The target is a bacterial TfoX N-terminal domain-containing protein.

Target sequence: MFGGYGLYHCSKFFGIIHKGRLYFKVTPKTISLYKGHGMKPFRPNAKQTLKSFYEMPPDILEDAERLVAWAQEAGKK

Starting nanobody, numbered sequentially along the chain: EVQLVESGGGLVQPGGSLRLSCTASGMISGLILMGWYRQAPGNQRELAATIFVDGSTRYADSVKGRFTISRDKNTVYLQMNSLKPEDTAVYYCHLLLFNDGFRLRSYWGQGTQVTVSS

Structure prediction before any mutation:
């Protein structure tokens, strides 16, 4: 429960809030944008890495318009 | 449909404190986060503090240890301690949510002025 908070759209799990950080699901189209910002995959603990989810870059989080655009890409099927 | 009203700004001396509040009216569904942005004259709006729907928080490096964000239902607060002249800015309440149509919306308050005189 307090280990993470899932974000859903039309039953699609597209995002995670965990310990003050926001992660969105990536696709082959978007993953390079996240890596280009130096972001790493979500690791909820030392034994797990969810390679499909990357942390939202600080500069995107600070720009609400870009945040919306990146979130919409994550919610697409 | 969602409106945000800030209050609590003002003029303080360096080292002083202020508490900002922001109340959201309307139905808030699909909340992701609430936060405070600030804009000094001639600068771009920058994030000061965020509180996520799960209660976790995030701060700009420039305010860590001095500012505390908290939330009570539809009201978000920013406790600002040890204020410095560089904290002078208009502070804007921000809310990010989405609805069932996956329409992400940012809502902004009108802004409240904080002035820290040197």
């Amino acid at each position: 429960m307090f280990g993470g908070y899932g974000l859903y759209h039309c039953s699609k799990f597209f995002g995670i809030i965990h310990k003050g950080r926001l992660y969105f699901k990536v696709t082959p189209k978007t993953i390079s944008l996240y890596k280009g910002h130096g972001m790493k995959p979500f690791r909820p603990n030392a034994k797990q890495t969810l390679k499909s989810f990357y942390e939202m870059p600080p500069d995107i989080l600070e720009d609400a318009e870009r945040l919306v655009a990146w979130a919409q890409e994550a919610g697409k099927k | 449909e969602v409106q945000l009203v800030e209050s609590g700004g003002g003029l303080v001396q360096p080292g002083g404190s202020l508490r900002l509040s922001c109340t959201a009216s309307g139905m808030i569904s699909g909340l992701i986060l609430m936060g405070w942005y600030r804009q000094a004259p001639g600068n771009q709006r920058e994030l000061a503090a965020t509180i996520f729907v799960d209660g976790s928080t995030r701060y700009a490096d420039s305010v860590k240890g001095r500012f505390t964000i908290s939330r009570d239902k539809n009201t978000v607060y920013l406790q600002m301690n040890s204020l410095k002249p560089e904290d002078t800015a208009v502070y804007y309440c921000h809310l990010l949510l989405f609805n069932d149509g996956f329409r992400l919306r940012s809502y902004w308050g009108q802004g409240t002025q904080v002035t820290v005189s040197s």

Every structure and binding outcome described here was predicted by computation, and none comes from an experiment.

## Design 1: F102→W + L104→F

The paired CDR3 mutations F102→W + L104→F increased predicted affinity over the starting nanobody, and this design became the current lead. The start could not be placed reliably on the target, so there were no old contacts to compare. Now W102 hydrogen-bonded to target H9 and lay against H9, F14, A71, Q72 and G75, while F104 met a hydrophobic patch of target F24, L67, V68 and A71. Tryptophan adds surface and a hydrogen-bond donor, and phenylalanine offers a broader face than leucine. Either could have helped, but this comparison did not separate them.

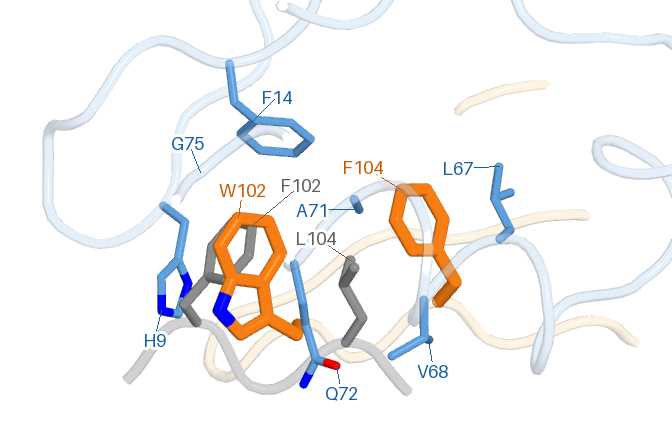
F102→W + L104→F near target H9, F14, L67, V68, A71, Q72 and G75, with old side chains in gray, new ones in orange and target residues in blue. Here and below, any dashes link polar atoms that lie close in one sampled model; the text counts only contacts that most of the models share.

## Design 2: D54→H

In CDR2, D54→H was predicted to destabilize the complex and was not kept. The aspartate had rested against target Y5 and I17, whereas the histidine variant had no dependable binding mode. Its bulkier ring may have fitted poorly against these two strand residues, although losing the negative charge could also have mattered.

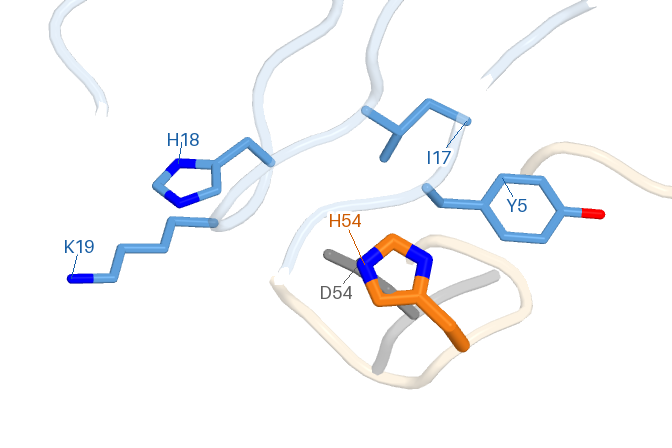
D54→H beside target Y5, I17, H18 and K19.

## Design 3: S56→L

Predicted affinity decreased with S56→L, also in CDR2, so serine stayed. In the current lead, S56 touched K19 in a target loop and hydrogen-bonded to the backbone of neighboring G20. With leucine, the nanobody's placement became uncertain. Leucine both removes the hydroxyl and adds bulk, and this design alone could not show which change was responsible.

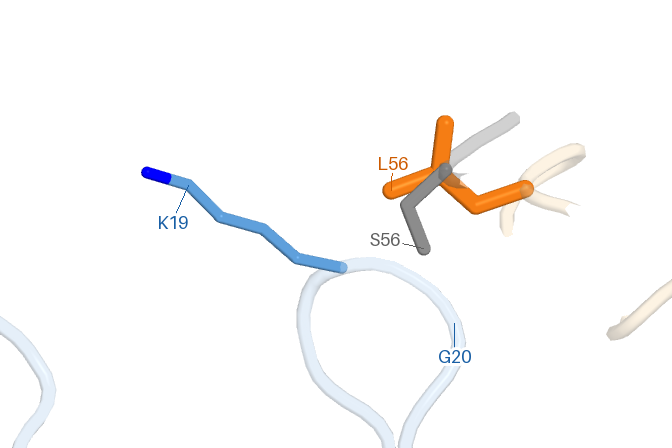
S56→L next to target K19 and G20.

## Design 4: F52→S

The CDR2 mutation F52→S lowered predicted affinity and was discarded. The phenyl ring had covered target I17 and G20, and without it no convincing complex emerged. Glycine leaves its backbone accessible to a flat ring, and isoleucine offers a nonpolar surface. A small, polar serine probably covered neither well.

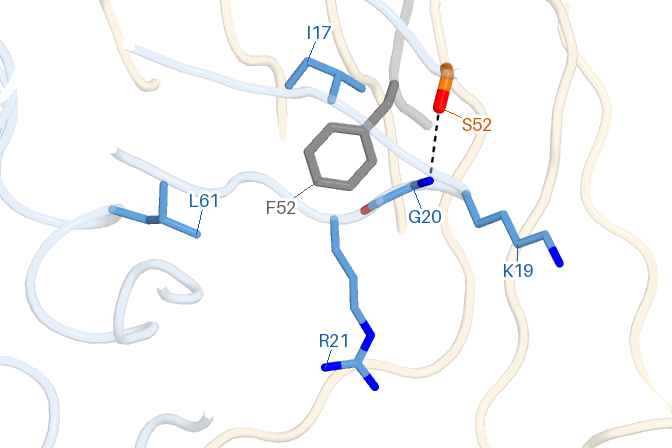
F52→S with target I17, K19, G20, R21 and L61.

## Design 5: L96→I

L96→I in CDR3 left predicted affinity essentially unchanged, and the current lead kept its leucine. Both side chains made contact with L67 on a target helix. These isomers have the same size and similar hydrophobicity, so the contact apparently tolerated a shift in where the side chain branches.

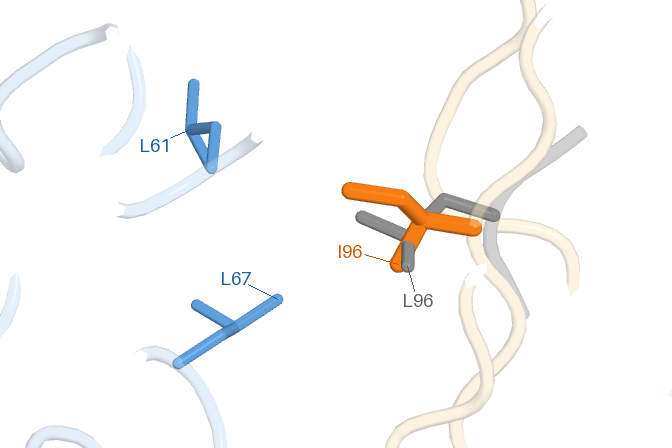
L96→I alongside target L61 and L67.

## Design 6: R58→L

R58→L, in CDR2, was predicted to make the complex less stable and was set aside. The arginine had formed a salt bridge with target E55, while also sitting near the positive charge of target R21. Leucine would remove both attraction and repulsion, and its variant could not be positioned with confidence. The long, charged side chain seemed to contribute more than it cost.

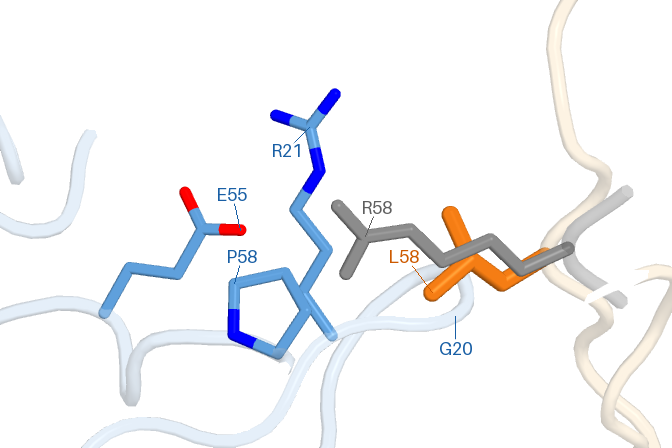
R58→L among target G20, R21, E55 and P58.

## Design 7: D54→R

Predicted affinity fell sharply with the CDR2 mutation D54→R, and aspartate was retained. Its contacts with target Y5 and I17 gave way to an uncertain arrangement of the two proteins. Both histidine and arginine are larger than aspartate and lack its negative charge, suggesting a preference for a short or acidic residue. No salt bridge had been seen here to support a simple charge explanation.

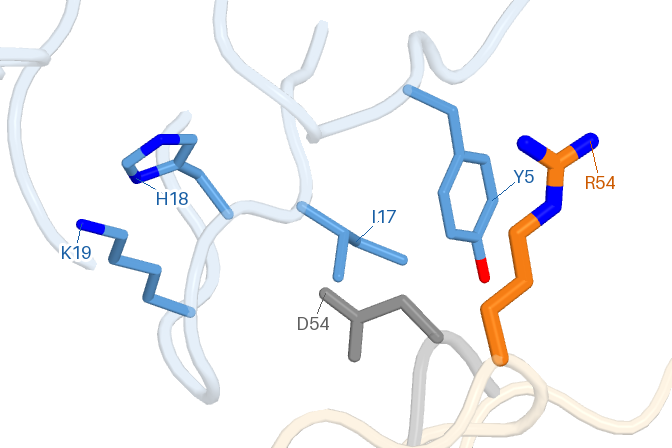
D54→R near target Y5, I17, H18 and K19.

## Design 8: S56→D + L96→N

Together, S56→D + L96→N, in CDR2 and CDR3, were predicted to destabilize the complex greatly, and neither was carried forward. S56 had contacted target K19 and G20, and L96 had leaned on target L67, but the double mutant had no reliable fit. Asparagine is a poor partner for leucine, and aspartate might sit badly near a backbone carbonyl despite the nearby lysine. Either mutation, or both, could have caused the loss.

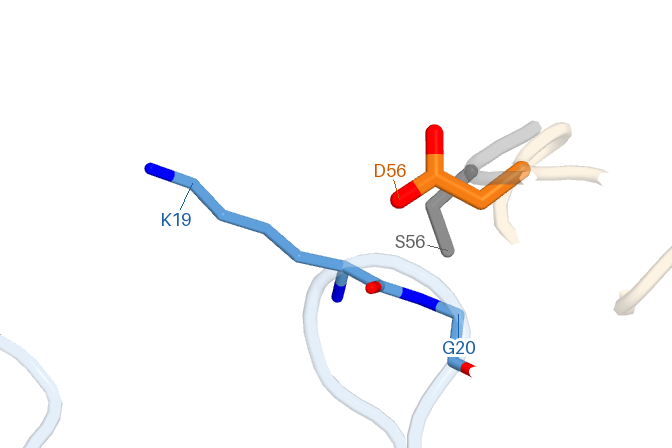
S56→D, one of the paired mutations, beside target K19 and G20.

## Design 9: S56→A

With S56→A in CDR2, predicted affinity held about level, so the current lead stood. Alanine kept the contact with target K19 but lost the hydrogen bond to G20. Elsewhere, the backbone of binder W102 gained a hydrogen bond to target Q72. The serine hydroxyl thus appeared dispensable, which made bulk the likelier problem with the earlier leucine.

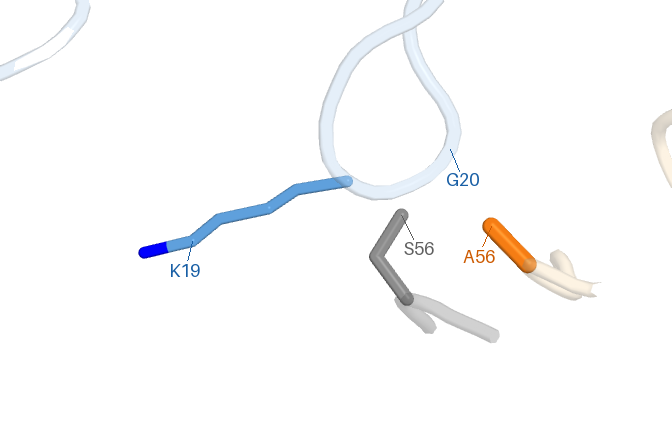
S56→A with target K19 and G20.

## Design 10: L96→Y

The CDR3 mutation L96→Y decreased predicted affinity and was dropped. Leucine and isoleucine had both sat against target L67, but tyrosine yielded no trustworthy model of the complex. Its long, rigid ring and polar tip may not have suited a space that accepted medium-sized aliphatic side chains.

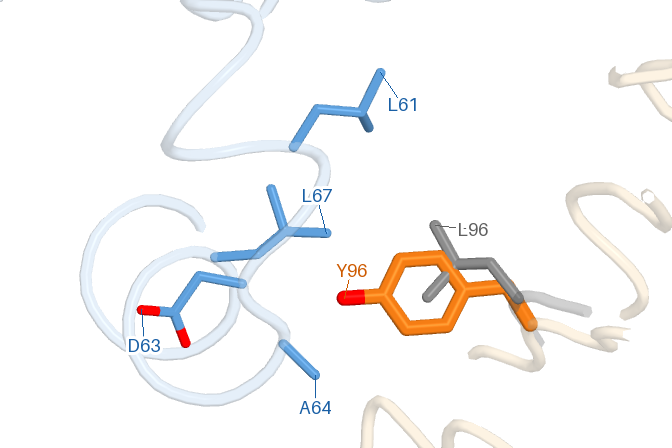
L96→Y near target L61, D63, A64 and L67.

## Design 11: L33→W + S56→E

A large decrease in predicted affinity followed L33→W + S56→E, in CDR1 and CDR2, and the pair was rejected. L33 had contacted target L61, and S56 the target loop at K19 and G20. Afterward, the binding mode was unresolved. Both mutations enlarged an interface side chain, so crowding was plausible, but it could not be assigned to one site.

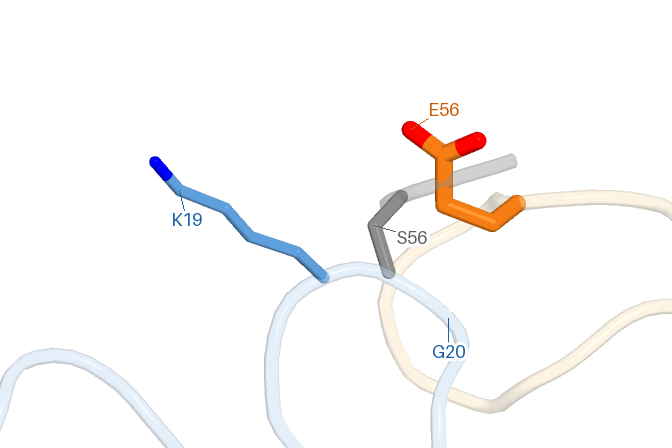
The S56→E half of the pair, next to target K19 and G20.

## Design 12: L33→I

L33→I in CDR1 was predicted to stabilize the complex and joined the current lead. Leucine had pressed against target L61, whereas isoleucine only grazed L61 and L67, so the local contacts did not explain the gain. The backbone of binder W102 also acquired a hydrogen bond to target Q72, perhaps through a small shift of the nanobody. That bond had appeared with S56→A without a net benefit, however.

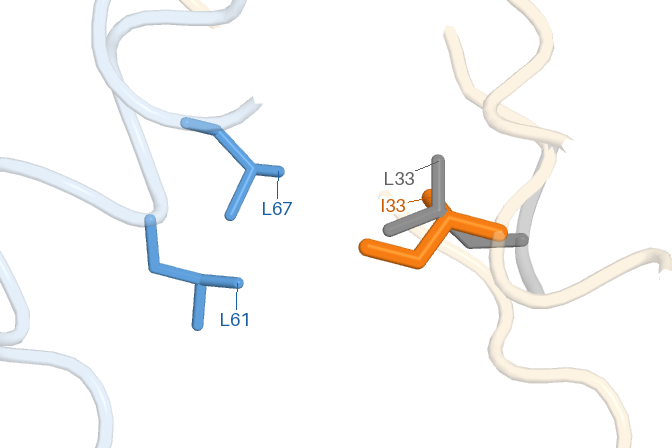
L33→I near target L61 and L67, with the old binder laid onto the new pose.

## Design 13: D100→S

D100→S in CDR3 caused a steep drop in predicted affinity and was not adopted. The aspartate had only brushed target H9, yet the serine variant lacked a credible placement. Such a faint contact did not account for so large an effect. One possibility was that aspartate helped this version of CDR3 hold its shape.

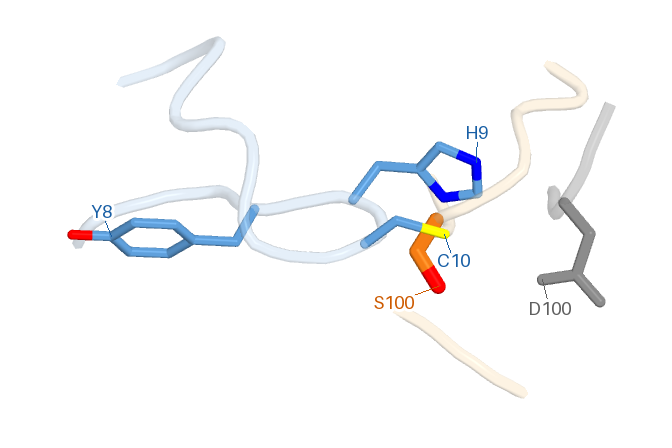
D100→S near target Y8, H9 and C10, with the variant overlaid on the earlier design's pose.

## Design 14: F98→L

Predicted affinity increased greatly with F98→L in CDR3, making this design the current lead. Leucine contacted target H9 and F14, just as phenylalanine had. The differences lay elsewhere: the backbones of binder N99 and W102 gained hydrogen bonds to target H9, and framework Y37 gained one to the backbone of target E62. The smaller side chain may have let the loop settle closer while preserving its hydrophobic contact.

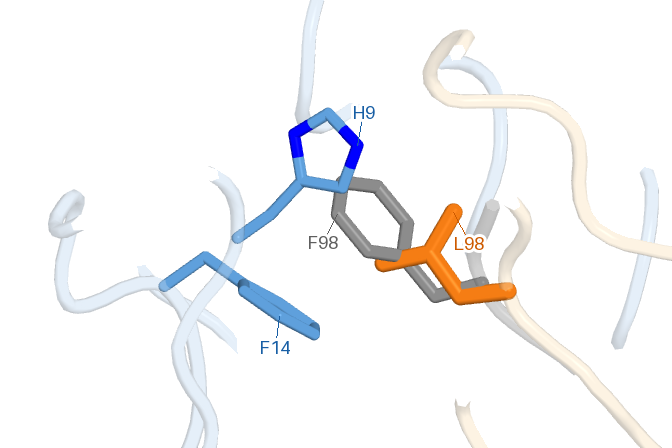
F98→L against target H9 and F14.

## Design 15: D100→S

Made again with L98 in place, D100→S had little effect on predicted affinity, and the current lead kept D100. Both aspartate and serine hydrogen-bonded to target H9 through their backbone, which needs no particular side chain. The loop may now have been anchored well enough to tolerate serine. The contrast with design 13 showed how much a mutation's effect can depend on its neighbors.

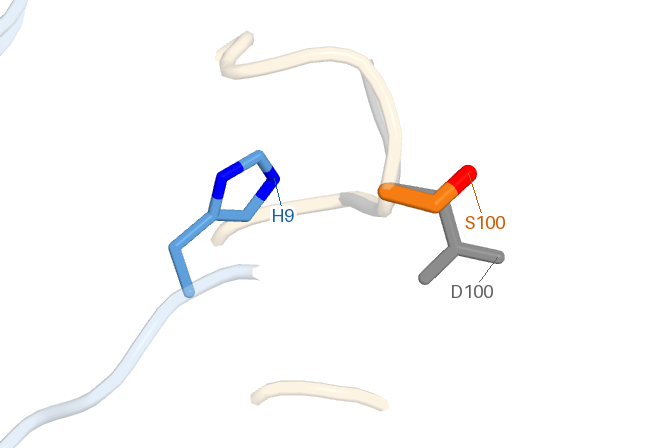
D100→S beside target H9.

## Design 16: D100→L + R103→T

The CDR3 pair D100→L + R103→T was predicted to destabilize the complex severely and went no further. D100's backbone bond to target H9 and R103's light touch on target Q72 vanished, and neither replacement made a consistent contact.

The changes spread through the binder. F52 lost target L61, R58 lost target G20 and approached the like-charged R21, and W102 lost its backbone bond to target Q72, although F104 gained contact with target V68. This suggested a shift of the whole interface, attributable to neither mutation individually.

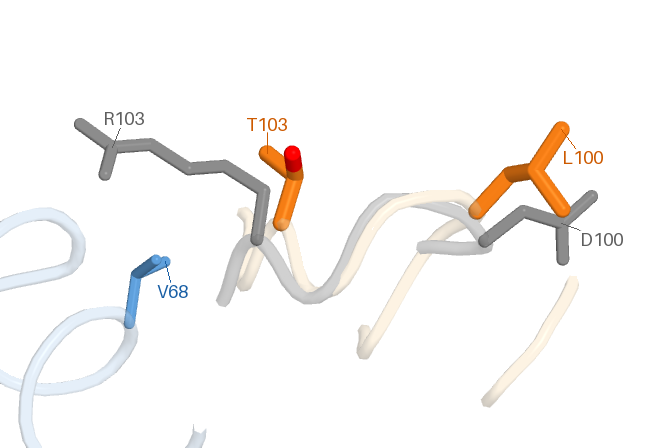
D100→L + R103→T with target V68, the old binder superimposed on the new pose.

## Design 17: F52→I

F52→I in CDR2 decreased predicted affinity substantially, so phenylalanine remained. Its ring had spanned target I17, G20 and L61, while the isoleucine variant found no well-defined position. Taken with the serine result, this suggested that hydrophobicity alone was insufficient and that the ring's reach or flatness mattered.

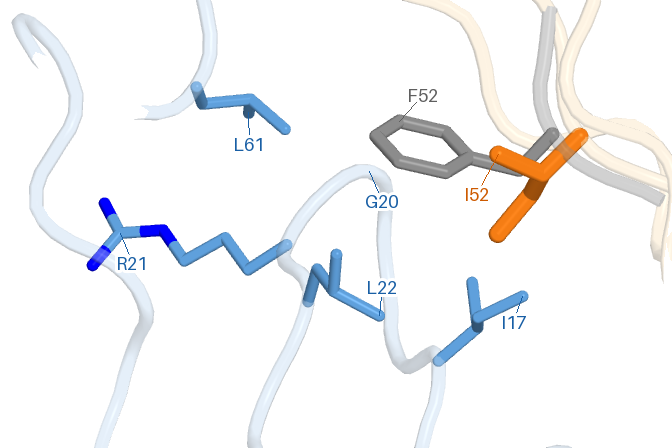
F52→I near target I17, G20, R21, L22 and L61, with the variant laid onto the earlier design's pose.

## Design 18: W102→F

The CDR3 reversion W102→F reduced predicted affinity, and tryptophan was kept. Phenylalanine preserved the packing with target H9, F14, A74 and G75, along with the bonds from its own backbone to H9 and Q72. It lacked the indole NH, however, and lost the side-chain hydrogen bond to the backbone of target Q72. That bond probably explained part of tryptophan's advantage in this background.

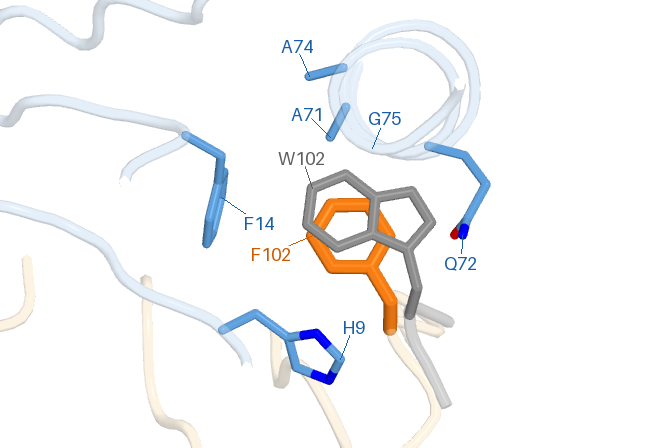
W102→F among target H9, F14, A71, Q72, A74 and G75.

## The final design and what the target favors

The best design overall was design 14, which carried L33→I + F98→L + F102→W + L104→F. It had a confidently modelled interface and much higher predicted affinity than the start.

Final sequence: EVQLVESGGGLVQPGGSLRLSCTASGMISGLIIMGWYRQAPGNQRELAATIFVDGSTRYADSVKGRFTISRDKNTVYLQMNSLKPEDTAVYYCHLLLLNDGWRFRSYWGQGTQVTVSS

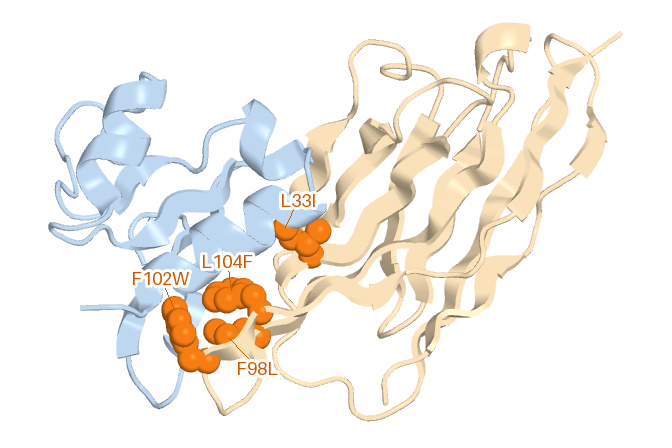
The whole final complex, with the target in pale blue, the binder in pale orange and side chains that differ from the start as orange spheres.

The predictions favored a CDR3 that combined hydrophobic packing with backbone hydrogen bonds to target H9 and Q72. Tryptophan suited binder position 102, and leucine outperformed phenylalanine at 98. A medium aliphatic residue at 96 matched target L67. Binder F104 lay against target F14, F24, A71 and Q72, though it was never tested alone.

In CDR2, they favored an aromatic ring at 52 over target I17, G20 and L61, aspartate at 54, a small residue at 56, and arginine at 58, whose salt bridge in the final model was with target E62. Isoleucine was preferred at CDR1 position 33. Framework Y37, L47 and W108, with CDR3 H94, added contacts at target E62 and A64 but were not varied.

The predictions argued against bulky residues at binder positions 54 and 56, tyrosine at 96, and removing the ring at 52 or the arginine at 58. Position 100 called for caution, since serine was tolerated there only once L98 was present.